# Nanobody variants against a tetratricopeptide repeat protein

Target, a tetratricopeptide repeat protein from Nostocales: MKCPVCGAVYRPPKGSIESPLFSTASSSPSCRRCKADLSDLVRLHDQAIWYHKQAVHLLAQRLYPEAAAHNDRALALYYGNADFHALAGKLSALQGEFREASSSWQQALKFDPQNAIACHCLQAMELMAKNYDT

Starting nanobody: QVQLQESGGGLVQAGGSLRLSCTTSGFTFDIYYMSWFRQAPGEEREFVGRIKVATGFTRYADSVKGRFTISRDNAKNTFYLQMNSLKTEDTAVYYCAAGKIRKKYDYWGQGTQVTVSS

The two are predicted to dock like this:
Amino acid sequence: MKCPVCGAVYRPPKGSIESPLFSTASSSPSCRRCKADLSDLVRLHDQAIWYHKQAVHLLAQRLYPEAAAHNDRALALYYGNADFHALAGKLSALQGEFREASSSWQQALKFDPQNAIACHCLQAMELMAKNYDT
Amino acid sequence: QVQLQESGGGLVQAGGSLRLSCTTSGFTFDIYYMSWFRQAPGEEREFVGRIKVATGFTRYADSVKGRFTISRDNAKNTFYLQMNSLKTEDTAVYYCAAGKIRKKYDYWGQGTQVTVSS
Repeated sequence: MKCPVCGAVYRPPKGSIESPLFSTASSSPSCRRCKADLSDLVRLHDQAIWYHKQAVHLLAQRLYPEAAAHNDRALALYYGNADFHALAGKLSALQGEFREASSSWQQALKFDPQNAIACHCLQAMELMAKNYDT
Repeated sequence: QVQLQESGGGLVQAGGSLRLSCTTSGFTFDIYYMSWFRQAPGEEREFVGRIKVATGFTRYADSVKGRFTISRDNAKNTFYLQMNSLKTEDTAVYYCAAGKIRKKYDYWGQGTQVTVSS
């Protein structure tokens, strides 16, 4: 993700949501370049990750419309995550919407050209389309 | 209570442009499909275009592709239909619709008249 003030790349640490049983001694998250306070950005990012994880759990239960709603909320909070777009594509395909799925996987590759799920799923879909068109 | 209200309809000459607005209230529409439909007198309602708000994916009817564009204003809870290169065949009542499931629309506006004169 990028700092909204100066555009410097910011990578939140893993587990940026801490247990309520621990207090942190470190300062609030800030941009290394311009020192802007990033607390709201990190909070929205962590909330987006939480919705995405719920979507993954719902997908494992084959609750596709419910999974899509949670992942769509993650996208509304953080649009620039390639994994959210890759999952959106997978959920669209599982619901029979292949044009929408292709668009989502292409968007995932715009944010991360090496996204394994998007690359694999687009390749598989193209093979299916060729086999049915011949 | 969810409400949709179209505005921006009117009379325009062929080749002209018009922008329709659909203002939403009573919810955030970030997990919705938002669509435009139109109906000319004596005709069935025709799909015009759709946006999946969360991803930005758009789809248009072939008859309007390249001339019409759907967009949104995040700050105003409004989505738009920009209509360029208008033809007399575009004359219709235009409706916006919203739903959480693809092609299932739970909410509809009242419609706005667009008249394209030659």

The site is mostly helical. One stretch of the target offers A69, D72, R73, L75 and A76, and another offers S92, R99, E100, S103 and the loop residue E97. Target residues are always labelled as such below, and all others belong to the nanobody. Numbering is sequential along each chain, not by an antibody scheme.

All structures and binding effects here are computed, not measured in a laboratory.

## R59K

Q: How would you characterise the impact of R59K on the bound state?

A: Its predicted stability is about the same, so the starting design stays. In CDR2, R59 sits near the like charge of target R99. Lysine instead forms a salt bridge with target E97, but hydrogen bonds from Y33 to target E100 and from T55 to target Y79 disappear, perhaps cancelling the gain.

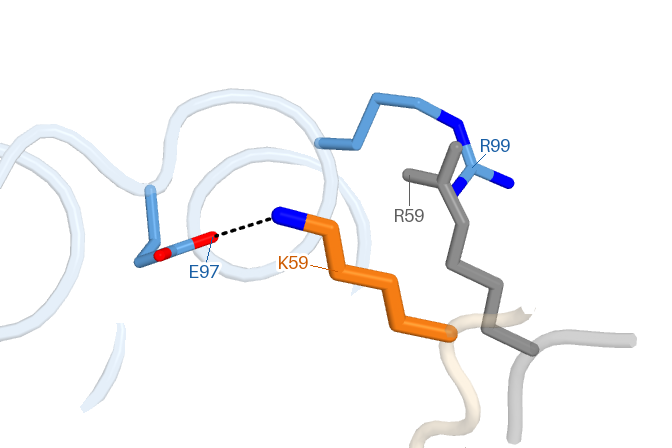
R59K, with the old side chain in gray, the new one in orange, and target E97 and R99 in blue. In every panel, a dashed line is a polar contact in that particular model; the discussion ignores those that don't recur across predictions.

## R59Y

Q: Suppose we introduce R59Y. What happens to binding?

A: Predicted binding increases, making this the best design so far. Tyrosine lies against target R99 and hydrogen-bonds to it, and framework K65 is no longer near that positive charge. Trading repulsion for contact plausibly outweighs the loss of R102's salt bridge to target E100.

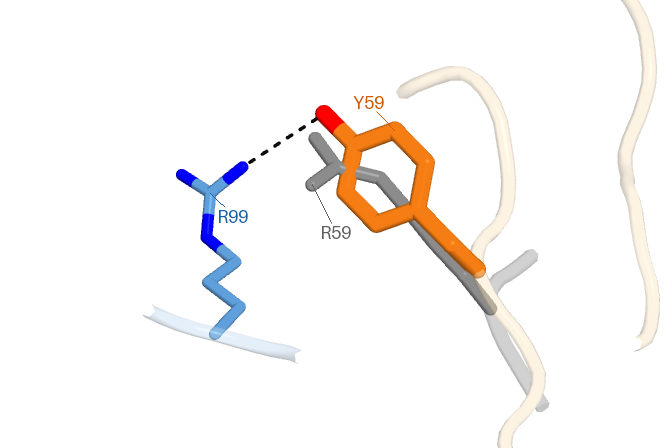
R59Y beside target R99.

## A54S and F57E

Q: Could A54S with F57E boost affinity?

A: No, predicted binding falls sharply. In CDR2, A54 rests on target D72, and F57 on target R99, E100 and S103. The variant cannot be placed reliably, so its contacts are unknown. Replacing a ring with a negative charge near target E100 may hurt, but neither substitution is tested alone.

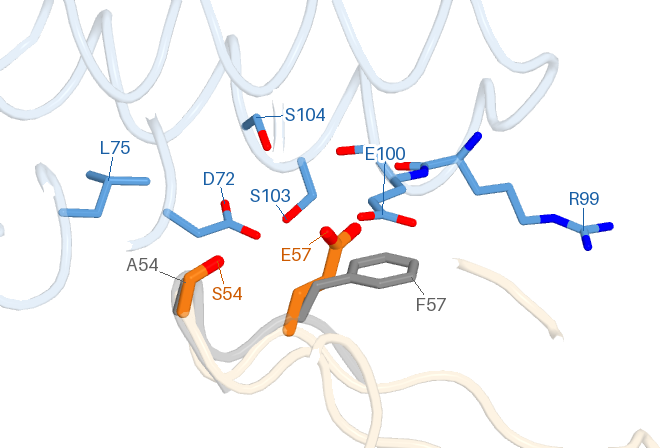
A54S and F57E laid onto the earlier pose, near target D72, R99, E100 and S103.

## T55W and F57N

Q: How do T55W and F57N affect the bound state?

A: It is predicted to be strongly destabilised, with no dependable pose. Beforehand, T55 in CDR2 has a backbone hydrogen bond with target Y79. Bulky tryptophan might disturb it, while asparagine offers less surface than F57 for target R99, E100 and S103. Either could contribute.

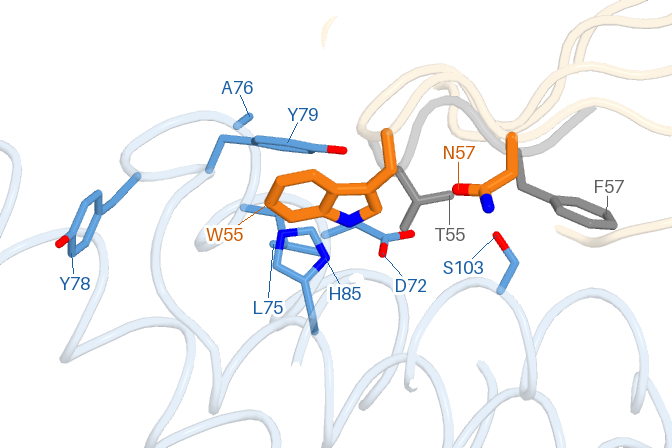
T55W and F57N laid onto the earlier pose, near target L75, Y79 and S103.

## D30S

Q: What happens to binding if we introduce D30S?

A: Predicted binding stays put, and D30 is retained. This CDR1 aspartate leans on target A76, whereas serine only grazes target D72 and A76. The original contact seems to contribute little.

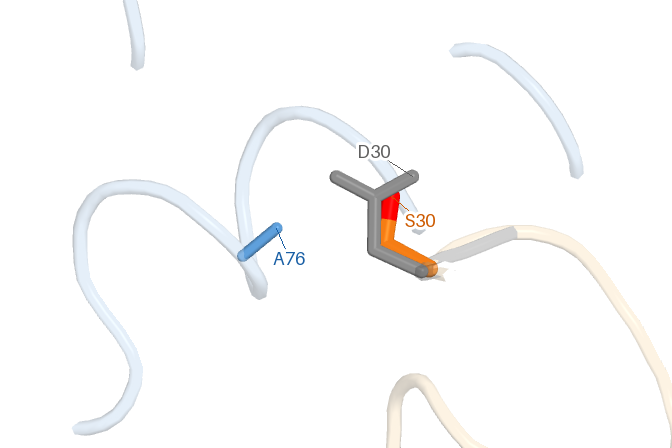
D30S beside target A76.

## F57Y and R102H

Q: Could F57Y with R102H strengthen binding?

A: No, modelled binding is far weaker, and no reliable pose emerges. R102 in CDR3 forms a salt bridge with target E97, which the shorter, mostly neutral histidine is unlikely to preserve. F57Y keeps the ring that meets target R99, E100 and S103 and adds a hydroxyl. It is the milder change chemically, though this pair cannot assign blame.

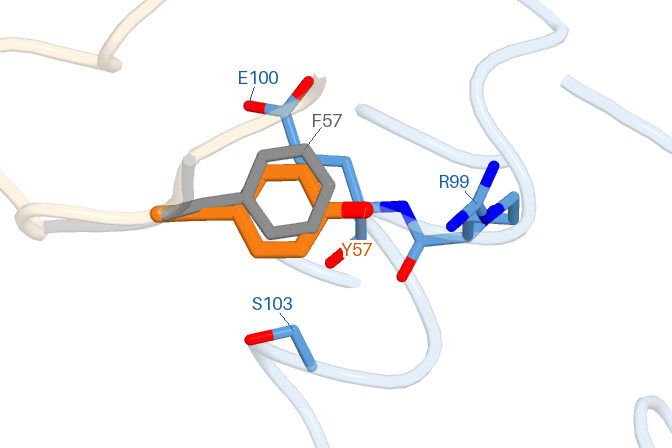
F57Y beside target R99, E100 and S103.

## I31Q and F57Y

Q: What do I31Q and F57Y do to the bound state?

A: They greatly destabilise it in the prediction, leaving the pose uncertain. I31 in CDR1 nestles against target A69, D72 and R73, and polar glutamine may replace that packing poorly. The added hydroxyl at position 57 could also matter in this setting.

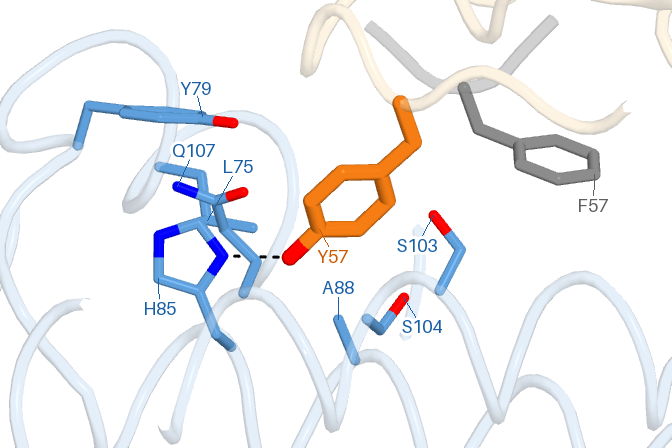
F57Y with target L75, Y79, H85 and S103.

## Y33V and F57E

Q: Suppose we make Y33V and F57E. How does binding respond?

A: Computed binding drops steeply, without a trustworthy pose. Y33 in CDR1 hydrogen-bonds to target E100, and both original rings press against that residue. Valine's side chain cannot make the bond, and glutamate may repel the target's acid. Their effects cannot be separated here.

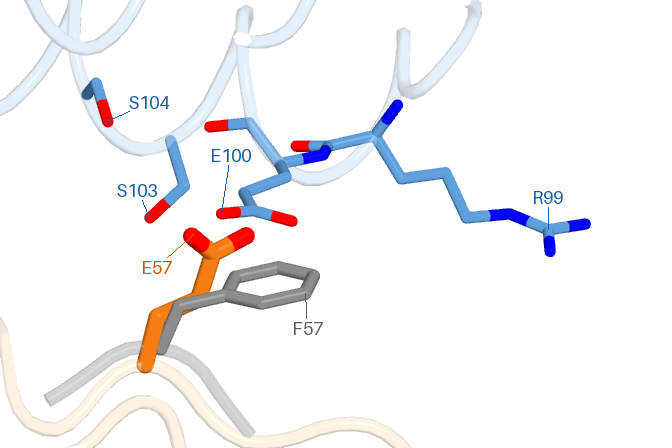
F57E laid onto the earlier pose, near target R99, E100 and S103.

## K52R

Q: Could K52R boost affinity for the target?

A: Yes, it is predicted to, and this becomes the best design so far. K52 in CDR2 already bridges target D72 and E100. Arginine keeps both salt bridges and adds a hydrogen bond to target S92, probably because its broad guanidinium group can serve several partners at once.

CDR1 contacts shift too. Y32 gains packing against target A69 and D72 and a hydrogen bond to target R73, while D30 leaves target A76 and I31 leaves target D72 and R73.

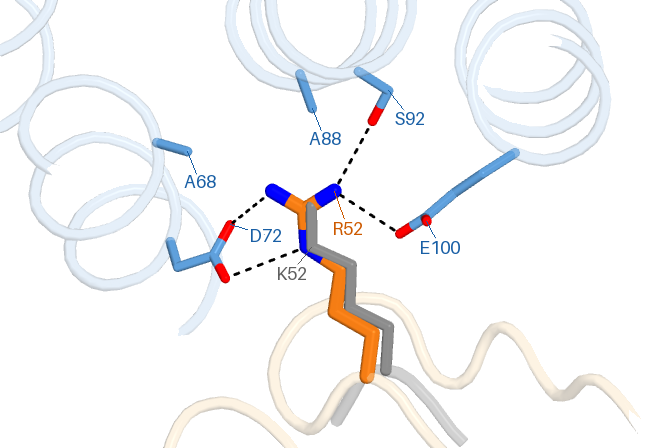
K52R among target D72, S92 and E100.

## Y33I and R52K

Q: How would you describe the effect of Y33I and R52K on the bound state?

A: The modelled complex is strongly destabilised. Y33 only brushes target E100, and isoleucine makes no lasting contact. Lysine keeps both salt bridges but loses the bond to target S92, and Y32's new contacts vanish. Gains elsewhere, including a salt bridge from R50 to target E97, do not compensate. Undoing K52R probably explains part of the drop, and Y33I may add to it.

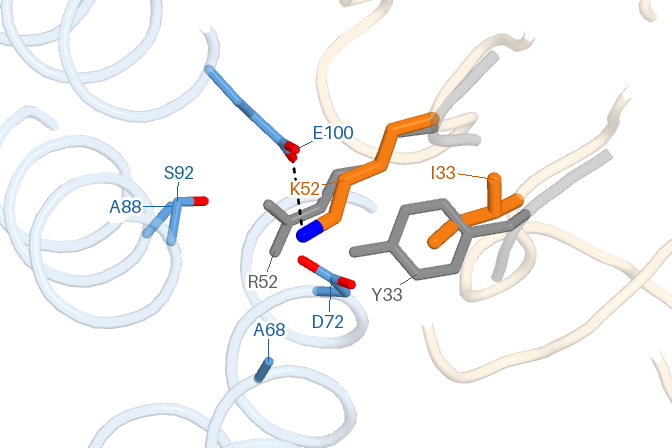
Y33I and R52K near target D72, S92 and E100.

## R52L and K100R

Q: What happens to binding with R52L and K100R?

A: Predicted binding decreases greatly, and the nanobody has no settled placement. Leucine cannot reproduce R52's polar bonds to target D72, S92 and E100. That seems the likelier cause, since K100 in CDR3 scarcely reaches target A69 and arginine preserves its charge, but neither change is isolated.

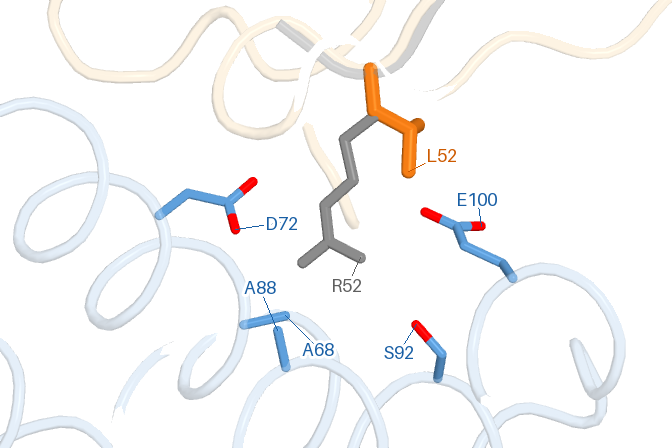
R52L laid onto the earlier pose, near target D72, S92 and E100.

## F57K and Y59I

Q: Could F57K with Y59I improve binding?

A: No, binding is expected to be much weaker, and the pose is unresolved. In the best design so far, Y59 only skims target R99, while F57 still covers target R99, E100 and S103. Exchanging that ring for a flexible positive side chain may therefore be the costlier of the two changes.

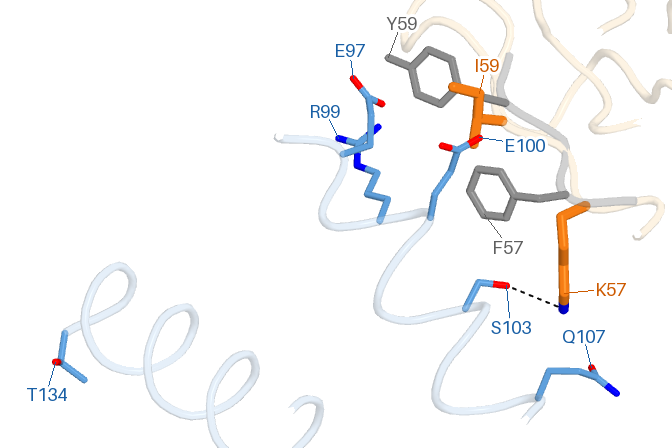
F57K and Y59I near target E97, R99, E100 and S103.

## F29W and R52I

Q: How does the bound state respond to F29W and R52I?

A: Its computed stability falls a long way, with no credible pose. F29 in CDR1 touches target R73 and makes a backbone hydrogen bond with it, which a larger ring might disrupt. Isoleucine at 52 would deprive target D72 and E100 of a shared positive partner. Both explanations remain possible.

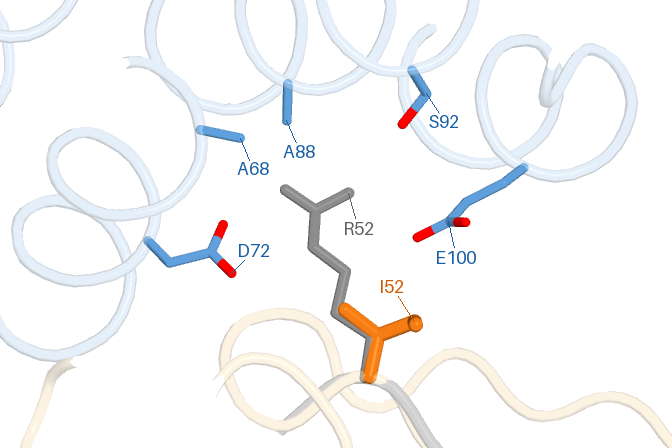
R52I laid onto the earlier pose, near target D72, S92 and E100.

## A54W

Q: Suppose we introduce A54W. What happens to binding?

A: Predicted binding decreases sharply. Alanine's methyl group sits against target D72, and tryptophan's rigid double ring may be too broad for that space. With no reliable pose for the variant, crowding remains an inference.

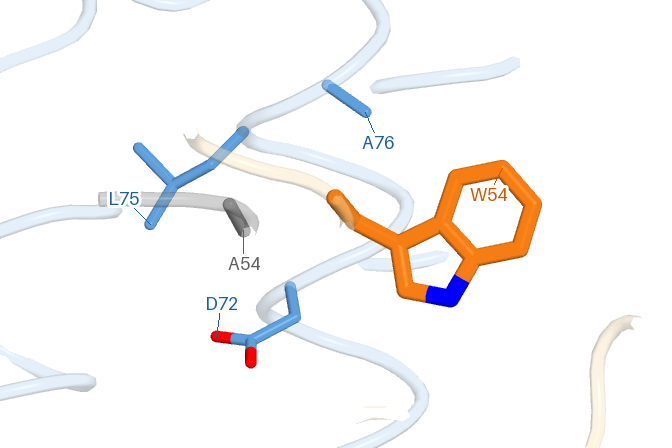
A54W beside target D72, L75 and A76.

## A54Y

Q: Could A54Y boost affinity?

A: No, predicted binding stays level, so the substitution is not kept. Tyrosine maintains contact with target D72 and reaches target A76, showing that a single ring can fit. Y32 loses its hydrogen bond to target R73, however, which may offset the extra packing.

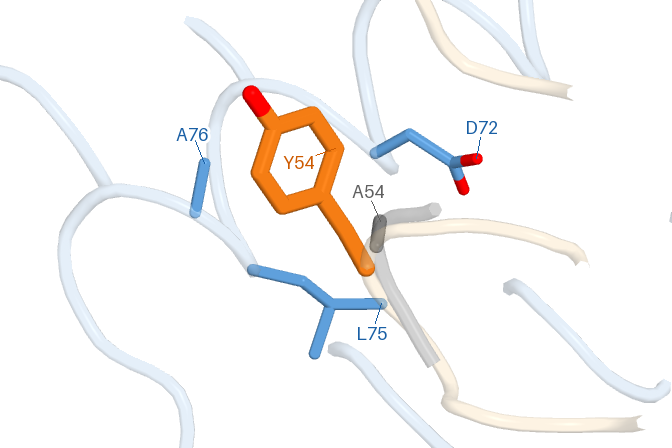
A54Y beside target D72, L75 and A76.

## Y32F and F57Y

Q: What is the impact of Y32F and F57Y on the bound state?

A: It is predicted to be stabilised, and both substitutions enter the best design so far. In CDR1, F32 gives up tyrosine's hydrogen bond but still lies across target A69, D72 and R73. Y57 retains the contacts with target R99, E100 and S103. A54 now meets target L75, although K100 approaches the like charge of target R73.

These contacts do not clearly explain the gain, and neither substitution can claim it alone. The earlier losses with F57Y may reflect its partner substitutions or the different background.

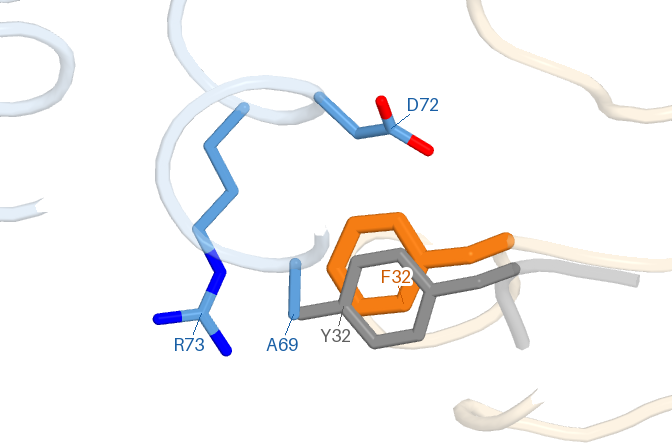
Y32F beside target A69, D72 and R73.

## A54V and Y59R

Q: If we introduce A54V and Y59R, what happens to binding?

A: Predicted binding increases, and both are carried forward. Valine adds target A76 to alanine's contacts with target D72 and L75, suggesting that a compact branched group suits this surface. Y59 has no consistent contact by now, whereas the restored arginine forms a salt bridge with target E97. In the starting design it sits near target R99 instead, so its value appears to depend on context.

F29 also regains its backbone hydrogen bond with target R73, and K100 trades proximity to that charge for contact with target A69. Either substitution, or both, could drive the improvement.

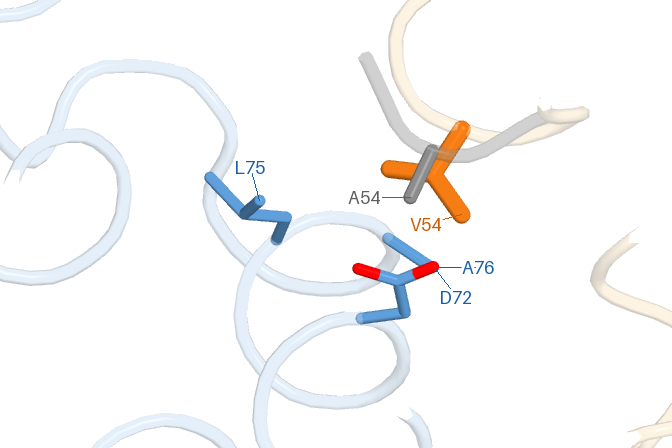
A54V beside target D72, L75 and A76.

## F32W

Q: Could F32W strengthen binding?

A: No, modelled binding stays about level, and F32 remains. Tryptophan keeps the contacts with target A69, D72 and R73 and extends to target A76. The position appears to accept a larger ring without rewarding it.

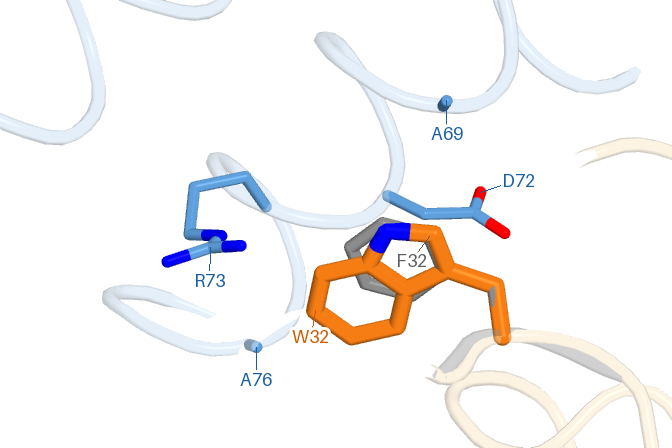
F32W beside target A69, D72, R73 and A76.

## What this target wants from a binder

The best design overall carries Y32F, K52R, A54V and F57Y, with position 59 back at arginine. It has a confidently modelled interface and is predicted to bind far better than the start.

Final nanobody: QVQLQESGGGLVQAGGSLRLSCTTSGFTFDIFYMSWFRQAPGEEREFVGRIRVVTGYTRYADSVKGRFTISRDNAKNTFYLQMNSLKTEDTAVYYCAAGKIRKKYDYWGQGTQVTVSS

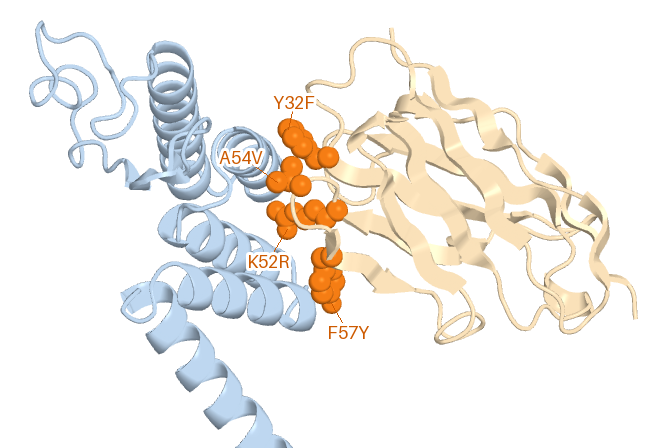
The final complex, with the target pale blue, the nanobody pale orange and side chains that differ from the start as orange spheres.

The predictions favor positive charges placed against the target's acids. Arginine at 52 has the clearest support, bridging target D72 and E100 while bonding to target S92. In the final model, R102 also engages target S92 and E100, R59 and K103 pair with target E97, and the acidic D30 pairs with target R73.

Around these charges, the predictions favor an aromatic ring at 32 against target A69, D72 and R73, and phenylalanine or tyrosine at 57 against target R99, E100 and S103. A compact hydrophobic residue such as valine suits 54. Position 59 can use tyrosine against target R99 or arginine against target E97, depending on its surroundings.

They disfavor tryptophan at 54 and suggest keeping unpaired positive charge away from target R99. Aliphatic residues at 52 or 33 and non-aromatic residues at 57 also look best avoided, although that evidence comes entirely from paired substitutions.